# Designing a minibinder against MntR

The binder covers a patch of helices and adjoining loops on MntR, a bacterial transcriptional regulator. The surface mixes small nonpolar side chains with hydroxyl groups, lysines and a tyrosine.

Target sequence: MFTSAKLMKNTKEKEHYIKLIFKHREKNQRVTVSSLSENLGVSKSSVTNMLKKLVHMGLVDTAPYQPIALTDKGVVVAQEIVAKHRLIELFLVEVMGFTNEQVHPIAEEIEHIDSPEFFRRVREMLKQDQLDPHGSTIPEIKF

Starting design, an 81-residue minibinder: SSFSAEFLAQMNEYAREVVRRSSPDMDEIEDWFWTFLIHVGYGDDDDDDDDDDDDEIDARMDAAEAEYIEIVRALLAERSQ

Here is the predicted structure of the unmutated complex.
């Protein structure tokens, strides 16, 4: 039985791999065990073990002689993480008064929280803080 | 060796196909081994979250890679004859 903190760590690590694979895909860069190992600073066996978990979850495809790829479900998960990242950055700047330079590492920690209700409330607080018609509109974000 | 006869047969067949498909780019040949391990599910019976077991699985995967590289080298030497 996993503790709450251990479940958060496992989710964060899995989502970090998914984001990295997604970023390579967006740049038309080949994804290999070696490239992930180098980018993450972990052993190839560690990368392989995580990728097996992601394949089991239906988020990653592997095939012999082919680069590693996200499934359609994996792309949706990656897009959700990116959307959560952007939502949190907006909240930190607009509601909490952080600078643009401060927000990225904070958003990296928060985006992996497994609570749709939390992000829904963040979105609602952003709407309530929205300025008159001359201000920014809140991005449409789906979860 | 600690590898099953079935795994060694799979690895041998994979190595033969790798050599047939490619001009020797050893980096690519080595990377395909790691996707082979994912594809065949090597080490799936060790998927609990006990961190002590992860080091043993890592060592077994590295040993499997070394075996694979020796098979590839032997196949390349046969091609040269």
């Amino acid at each position: 039985m996993f503790t709450s903190a251990k479940l958060m760590k496992n989710t964060k690590e899995k989502e970090h791999y998914i984001k990295l694979i997604f970023k390579h895909r967006e740049k038309n860069q080949r994804v290999t065990v070696s490239s992930l190992s180098e980018n993450l600073g972990v052993s190839k066996s560690s990368v392989t073990n995580m990728l097996k978990k992601l394949v089991h979850m239906g988020l990653v495809d592997t095939a012999p002689y082919q680069p590693i790829a996200l499934t359609d479900k994996g792309v949706v998960v990656a897009q959700e993480i990116v959307a959560k990242h952007r939502l949190i950055e907006l909240f930190l700047v607009e509601v909490m008064g952080f600078t643009n330079e401060q927000v990225h590492p904070i958003a990296e920690e928060i985006e992996h929280i497994d609570s749709p209700e939390f992000f829904r409330r963040v979105r609602e607080m952003l709407k309530q803080d929205q300025l008159d018609p001359h201000g920014s509109t809140i991005p449409e974000i789906k979860f | 060796s600690s590898f099953s006869a079935e795994f060694l047969a799979q690895m041998n067949e994979y190595a033969r196909e790798v050599v047939r498909r490619s001009s020797p780019d050893m980096d690519e040949i080595e990377d395909w081994f790691w996707t082979f391990l994912i594809h065949v599910g090597y080490g799936d019976d060790d998927d609990d979250d006990d961190d002590d077991d992860d080091d043993e699985i890592d060592a077994r995967m590295d040993a499997a890679e070394a075996e694979y590289i020796e098979i590839v080298r032997a196949l390349l030497a046969e091609r040269s004859q």

At the start, the binder's first helix lies against target Y65. Its second runs across the target from T32 and S34 to L51 and K52, an acidic loop follows, and its third helix reaches target S45.

All structures and outcomes here are computed, with no laboratory assay behind them. Each variant is built on and compared with the baseline, the best design so far.

## The second helix and the loop beyond it

T35V/M61I leaves predicted binding about the same. Binder T35 packs against target I68, whereas valine only grazes target A63 and P64. On the third helix, binder M61 rests on target S45, which the shorter, branched isoleucine scarcely reaches. Both contacts loosen at no evident net cost, and the starting design remains the baseline.

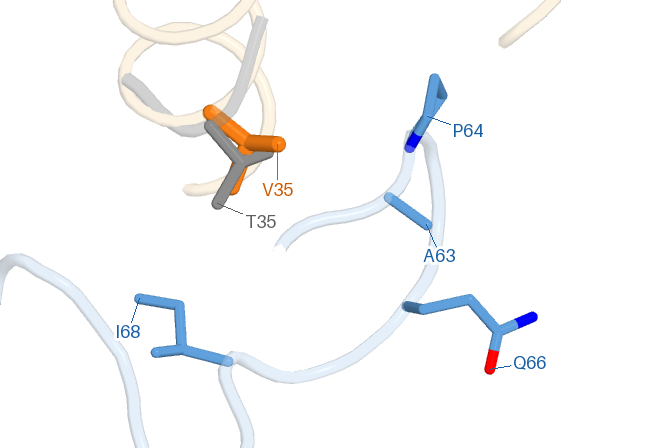
T35V near target A63, P64, Q66 and I68, with the old side chain in gray, the new one in orange and target residues in blue. Throughout, dashed lines are the polar contacts of just the one model drawn; the text goes by what most predictions agree on, which may be fewer bonds.

D44L makes no appreciable difference to the calculation. The binder's loop aspartate forms a salt bridge with target K52, and leucine packs against that lysine instead. Lysine has a hydrocarbon stem beneath its charged tip, which may let it accept either partner. Elsewhere, binder W32 gains target Q66 while T35 loses target I68. The baseline keeps D44.

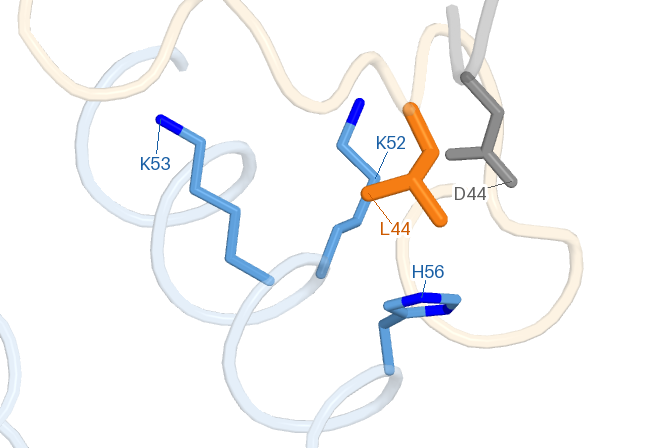
D44L beside target K52, K53 and H56.

W34A is predicted to bind more weakly. The tryptophan on the binder's second helix spans target V33 and K44, but alanine reaches only V33. Binder T35 also loses target I68, and binder I38 loses target T48. The broad ring probably both covers target surface and helps seat its helix, which a methyl group cannot do. W34 stays.

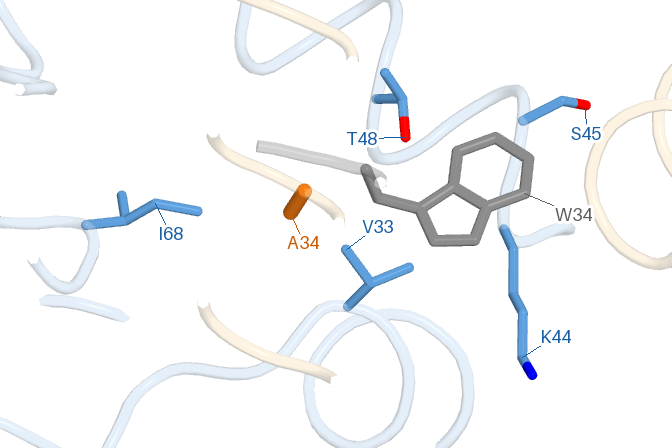
W34A with target V33, K44, S45, T48 and I68.

I38N is disfavored by the calculation. One turn beyond W34, the binder's isoleucine packs against target T48, L51 and K52, while asparagine merely brushes target K52 and T62. Binder W34 loses target K44 and T35 loses target I68, and a new salt bridge from binder E30 to target K44 does not make up the difference. A polar amide seems poorly suited to a site lined by methyl and methylene groups, and it is not kept.

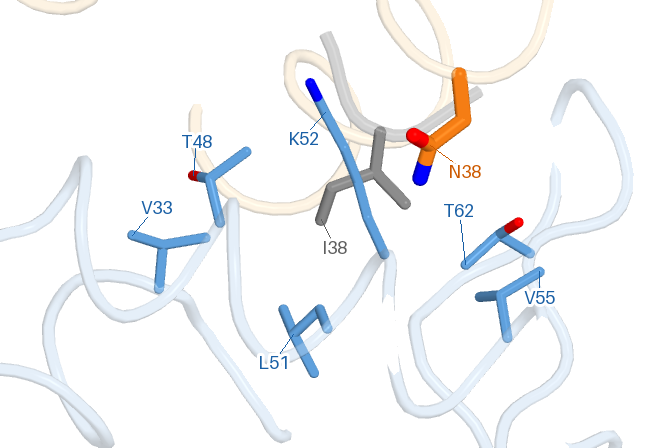
I38N among target T48, L51, K52 and T62.

I38K is expected to hurt binding. The model finds no reliable pose, so there are no new contacts to set against the isoleucine's. Lysine would bring a positive charge next to target L51 and K52, a plausible source of trouble. Together with the asparagine result, this suggests that the site prefers a nonpolar side chain. The baseline retains I38.

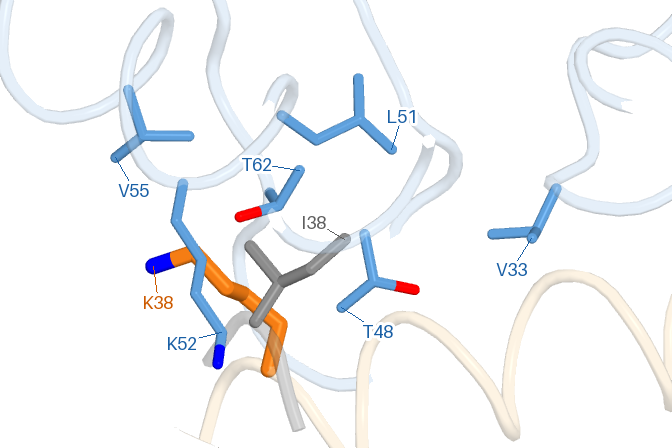
I38K with target T48, L51, K52 and V55.

## The third helix and the acidic loop

D58N is predicted to bind more tightly. Aspartate on the binder's third helix hydrogen-bonds to target S45, whereas asparagine packs against S45 and hydrogen-bonds to target N49. An amide can donate as well as accept hydrogen bonds, which may suit this neutral, polar surface better than a carboxylate does. Binder T35 again loses target I68, so that loss need not signal a poorer design. D58N enters the baseline.

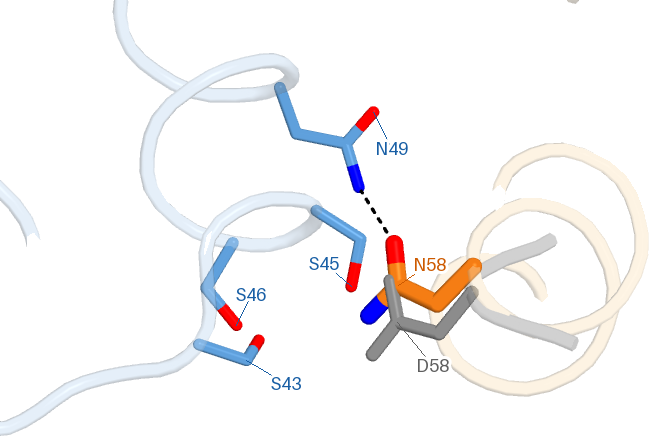
D58N beside target S43, S45, S46 and N49.

With D49Y, predicted binding is essentially unchanged. The binder's loop aspartate now only skims target F2 and K6, and tyrosine finds no lasting partner. Binder N58 gains a hydrogen bond to target S46 and M61 packs on target K52, without net benefit. A large ring apparently offers little when it has no surface to settle on, and D49 stays.

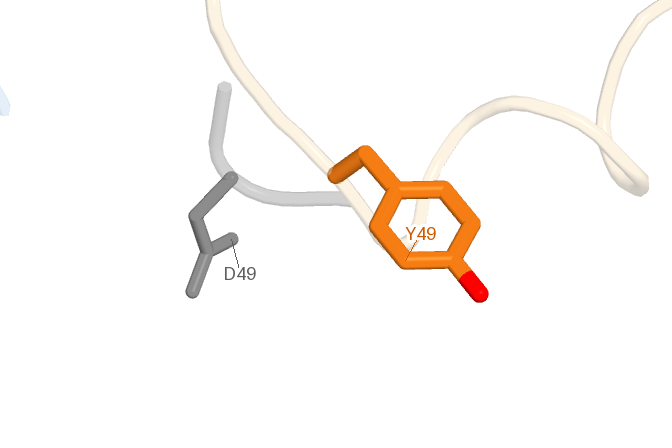
D49Y, with the old binder laid onto the new pose and no target residue close enough to be drawn.

## Along the second helix and its neighbors

D31E is neither favored nor disfavored by the calculation. Early in the binder's second helix, aspartate hydrogen-bonds to the side chain and backbone of target S34. Glutamate, longer by a methylene, keeps those bonds, adds the backbone of target V33, and packs on target T32 and V33. Binder T35 regains target I68, and N58 bonds to target S46. The contacts do not explain the lack of gain, and the baseline is unchanged.

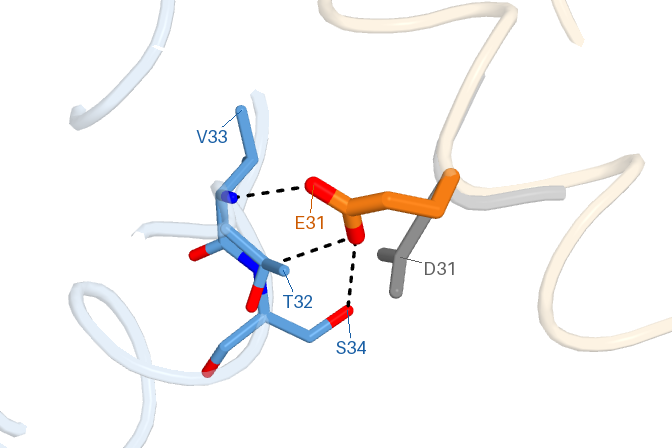
D31E against target T32, V33 and S34.

T35E is expected to bind about as well as the baseline. The binder's threonine lies only loosely against target T62, A63 and Q66. Glutamate forms a salt bridge with target R30 and packs on target I68, while binder W32 picks up target Q66. The cost of stripping water from the charges may offset their attraction. The replacement is not carried forward.

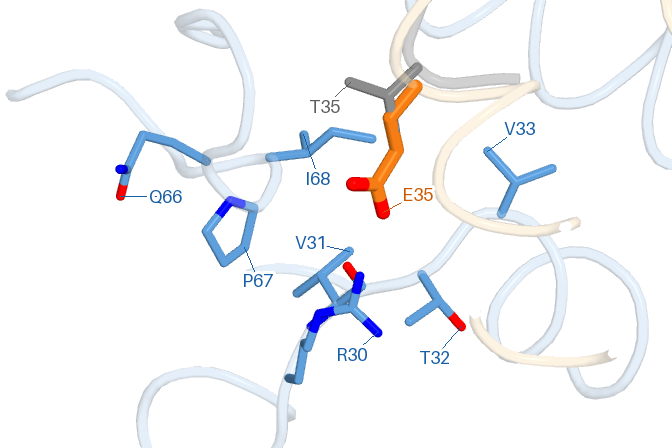
T35E with target R30, T32, Q66 and I68.

D51E/I57V has no clear effect on predicted binding. Both positions lie on the binder's third helix, D51 just reaching target K6 and I57 grazing target N49 and K52. Neither new side chain holds a contact. The original contacts were probably too slight to matter, and the pair is set aside.

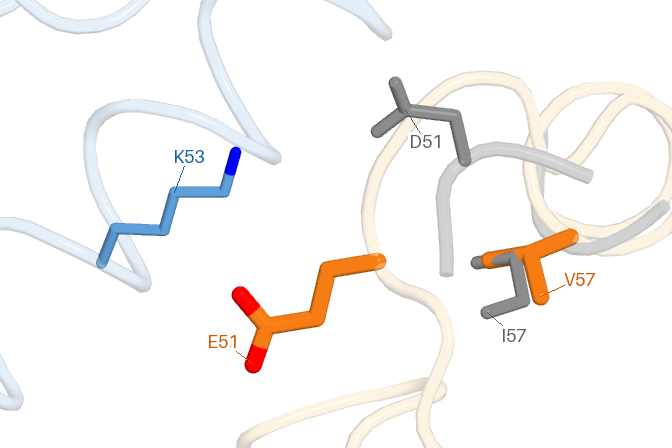
D51E/I57V near target K53, with the old binder laid onto the new pose.

The calculation is indifferent to E28V. This glutamate, on the binder's second helix, only brushes target R30, and valine makes no persistent contact. Opposite charges that hardly meet seem to contribute little in this baseline, which keeps E28.

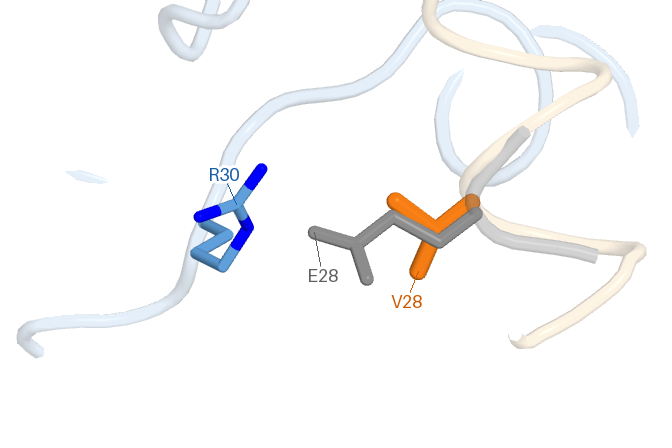
E28V near target R30.

I57H leaves the predicted strength of binding where it was. Isoleucine on the binder's third helix sits at the edge of target N49 and K52. Histidine hydrogen-bonds to N49, and binder T35 recovers target I68. A bond at the margin of an interface may simply replace one to water, which would account for the lack of benefit. I57 stays.

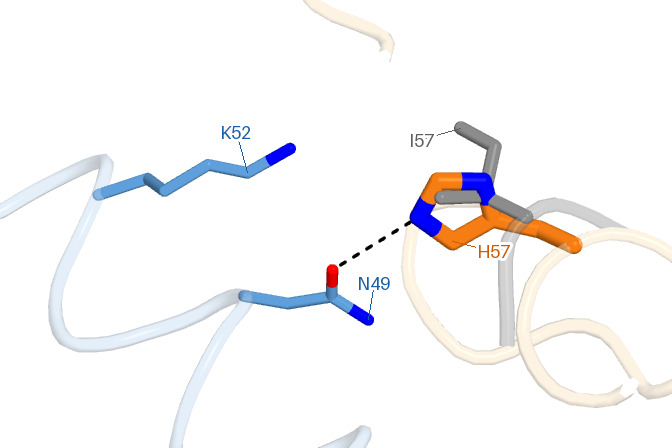
I57H beside target N49 and K52.

E17N/L37M comes out level with the baseline in the calculation. On the binder's first helix, E17 packs against target Y65, which the shorter asparagine hardly reaches, and binder V18 loses that ring too. On the second helix, methionine skims target T48 and K52 just as leucine does. Binder D50 gains a salt bridge to target K6, N58 bonds to target S46, and M61 packs on target N49. Gains and losses may cancel, and neither replacement is kept.

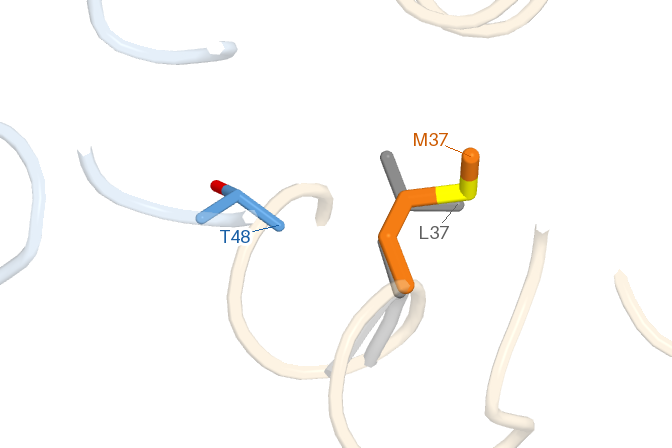
The L37M replacement near target T48.

## The target's tyrosine loop and the nearby backbone

W32Q/T35I is favored by the calculation. On the binder's second helix, W32 packs against target Y65, and glutamine keeps that packing while adding a hydrogen bond to the Y65 backbone. Isoleucine turns the loose contacts of binder T35 into packing on target T62 and I68. Binder Y14 gains target P64, while I38 loses target T62 and M61 loses target T48.

The amide plausibly satisfies an exposed backbone group, and isoleucine offers more nonpolar bulk than threonine or the valine tried earlier. Neither replacement is tested alone, so the credit belongs to the pair. Both join D58N in the baseline.

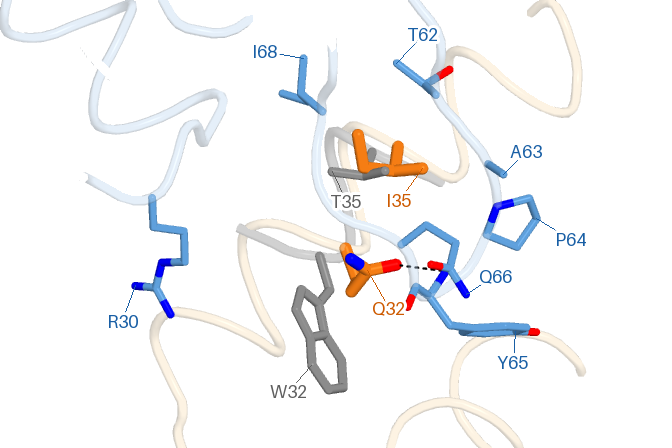
W32Q/T35I against target T62, A63, P64, Y65 and I68.

E17S is expected neither to help nor to hurt. Where the binder's glutamate packs on target Y65, serine hydrogen-bonds to it. Binder I38 and M61 regain target T62 and T48, respectively, while Y14 loses target Y65 and I35 loses target T62. As the earlier asparagine also suggests, position 17 seems to tolerate shorter polar side chains. The baseline keeps E17.

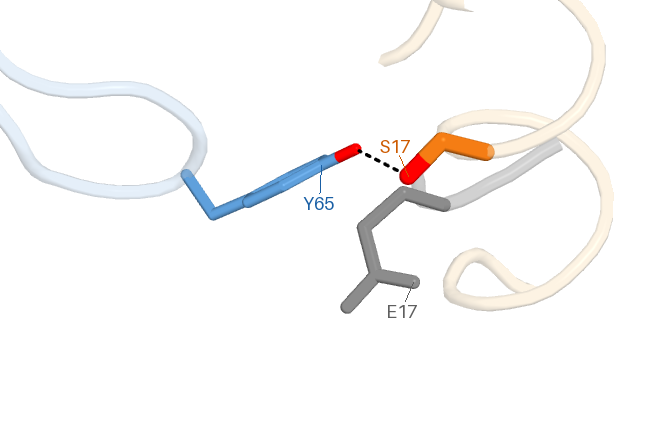
E17S beside target Y65.

D31E, now made alongside Q32 and I35, is predicted to bind more tightly. The binder's aspartate packs on target T32 and hydrogen-bonds to T32 and S34. Glutamate packs on target T32 and V33, bonding to the S34 side chain and the backbone of V33 and S34. Elsewhere, binder I35 trades target T62 for P64, I38 gains target T62, and D54 bonds to target N49, while Y14 and E17 release target Y65.

Backbone NH groups near the start of a helix are good partners for a carboxylate. Yet glutamate makes the same contacts in the earlier, neutral variant, so they cannot be the whole explanation. Its benefit appears to depend on Q32 and I35, perhaps through how the helix sits. D31E is carried forward.

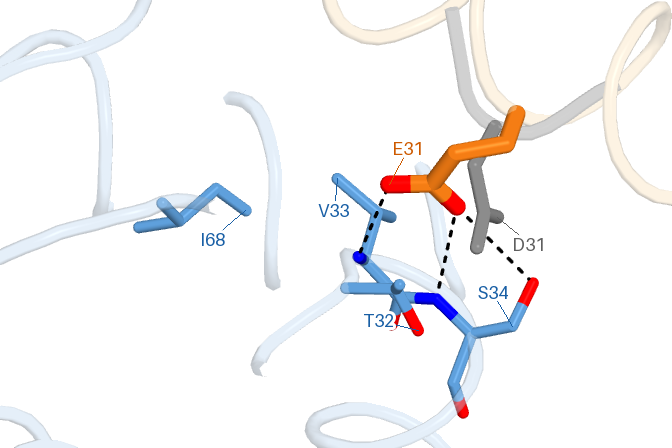
D31E in the Q32/I35 background, with target T32, V33, S34 and I68.

## The loop between the second and third helices

D46G does not noticeably shift predicted binding. Neither aspartate nor glycine at this binder loop position holds a contact with the target, so the lost charge and added flexibility seem to matter little. D46 remains.

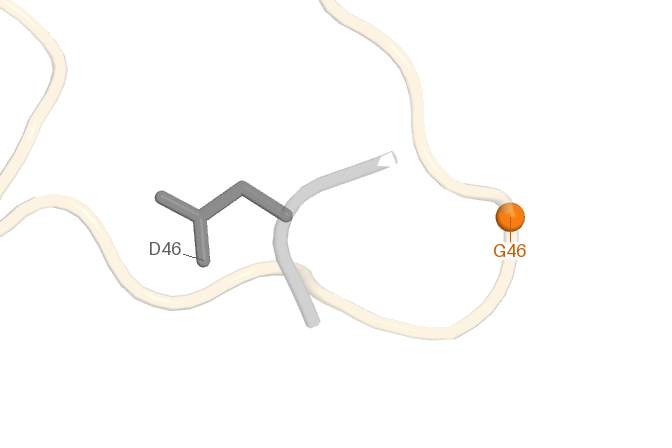
D46G, with the old binder laid onto the new pose and no target residue near enough to be drawn.

S22N/Y42G is expected to hurt binding. On the binder's first helix, S22 grazes target Y65, and asparagine makes no stable contact. In the loop, binder Y42 has a backbone hydrogen bond to target K52, which fades to a faint contact with glycine. Binder D44 loses its salt bridge to target K52, M61 its packing on that lysine, and D62 its bond to target S45. Binder H39 gains packing and a backbone bond at target T62.

Glycine still has the backbone atoms for the lost bond, so its flexibility may be unsettling the loop, although S22N cannot be ruled out as a cause. The pair is not kept.

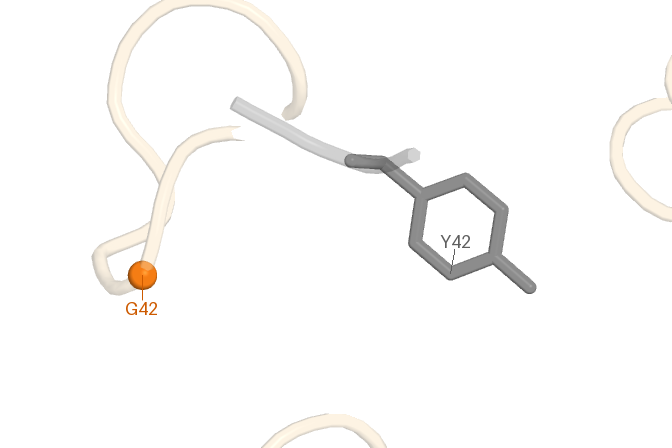
The Y42G replacement, with the old binder laid onto the new pose and no target residue close enough to be drawn.

## The whole interface

The best design carries D31E/W32Q/T35I/D58N. It is predicted to bind far more tightly than the starting design, and its interface is modelled with confidence.

Final design: SSFSAEFLAQMNEYAREVVRRSSPDMDEIEEQFWIFLIHVGYGDDDDDDDDDDDDEINARMDAAEAEYIEIVRALLAERSQ

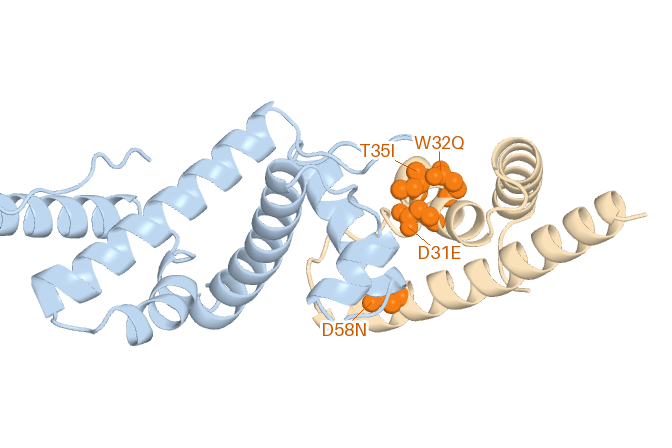
The final complex, with the target in pale blue, the binder in pale orange and the side chains that differ from the start as orange spheres.

The predictions favor an interface centered on the binder's second helix. Position 34 suits a large aromatic side chain covering target V33, K44, S45 and T48, and position 38 a nonpolar one against target T48, L51, K52 and T62. Glutamine at 32 and isoleucine at 35 are favored together, the first bonding to the backbone of target Y65 and the second packing on target A63, P64 and I68. With that pair present, glutamate is preferred at 31, facing the backbone of target V33 and S34. On the third helix, the calculation prefers a neutral amide at 58, beside target S45 and S46.

The predictions argue against shrinking binder W34 to alanine, putting polar or charged groups at 38 and, less certainly, placing glycine at 42, where the loop meets target K52. The replacements tried at binder positions 17, 28, 37, 44, 46, 49, 51, 57 and 61 make little computed difference, so a new hydrogen bond or contact is not in itself a reason to expect tighter binding.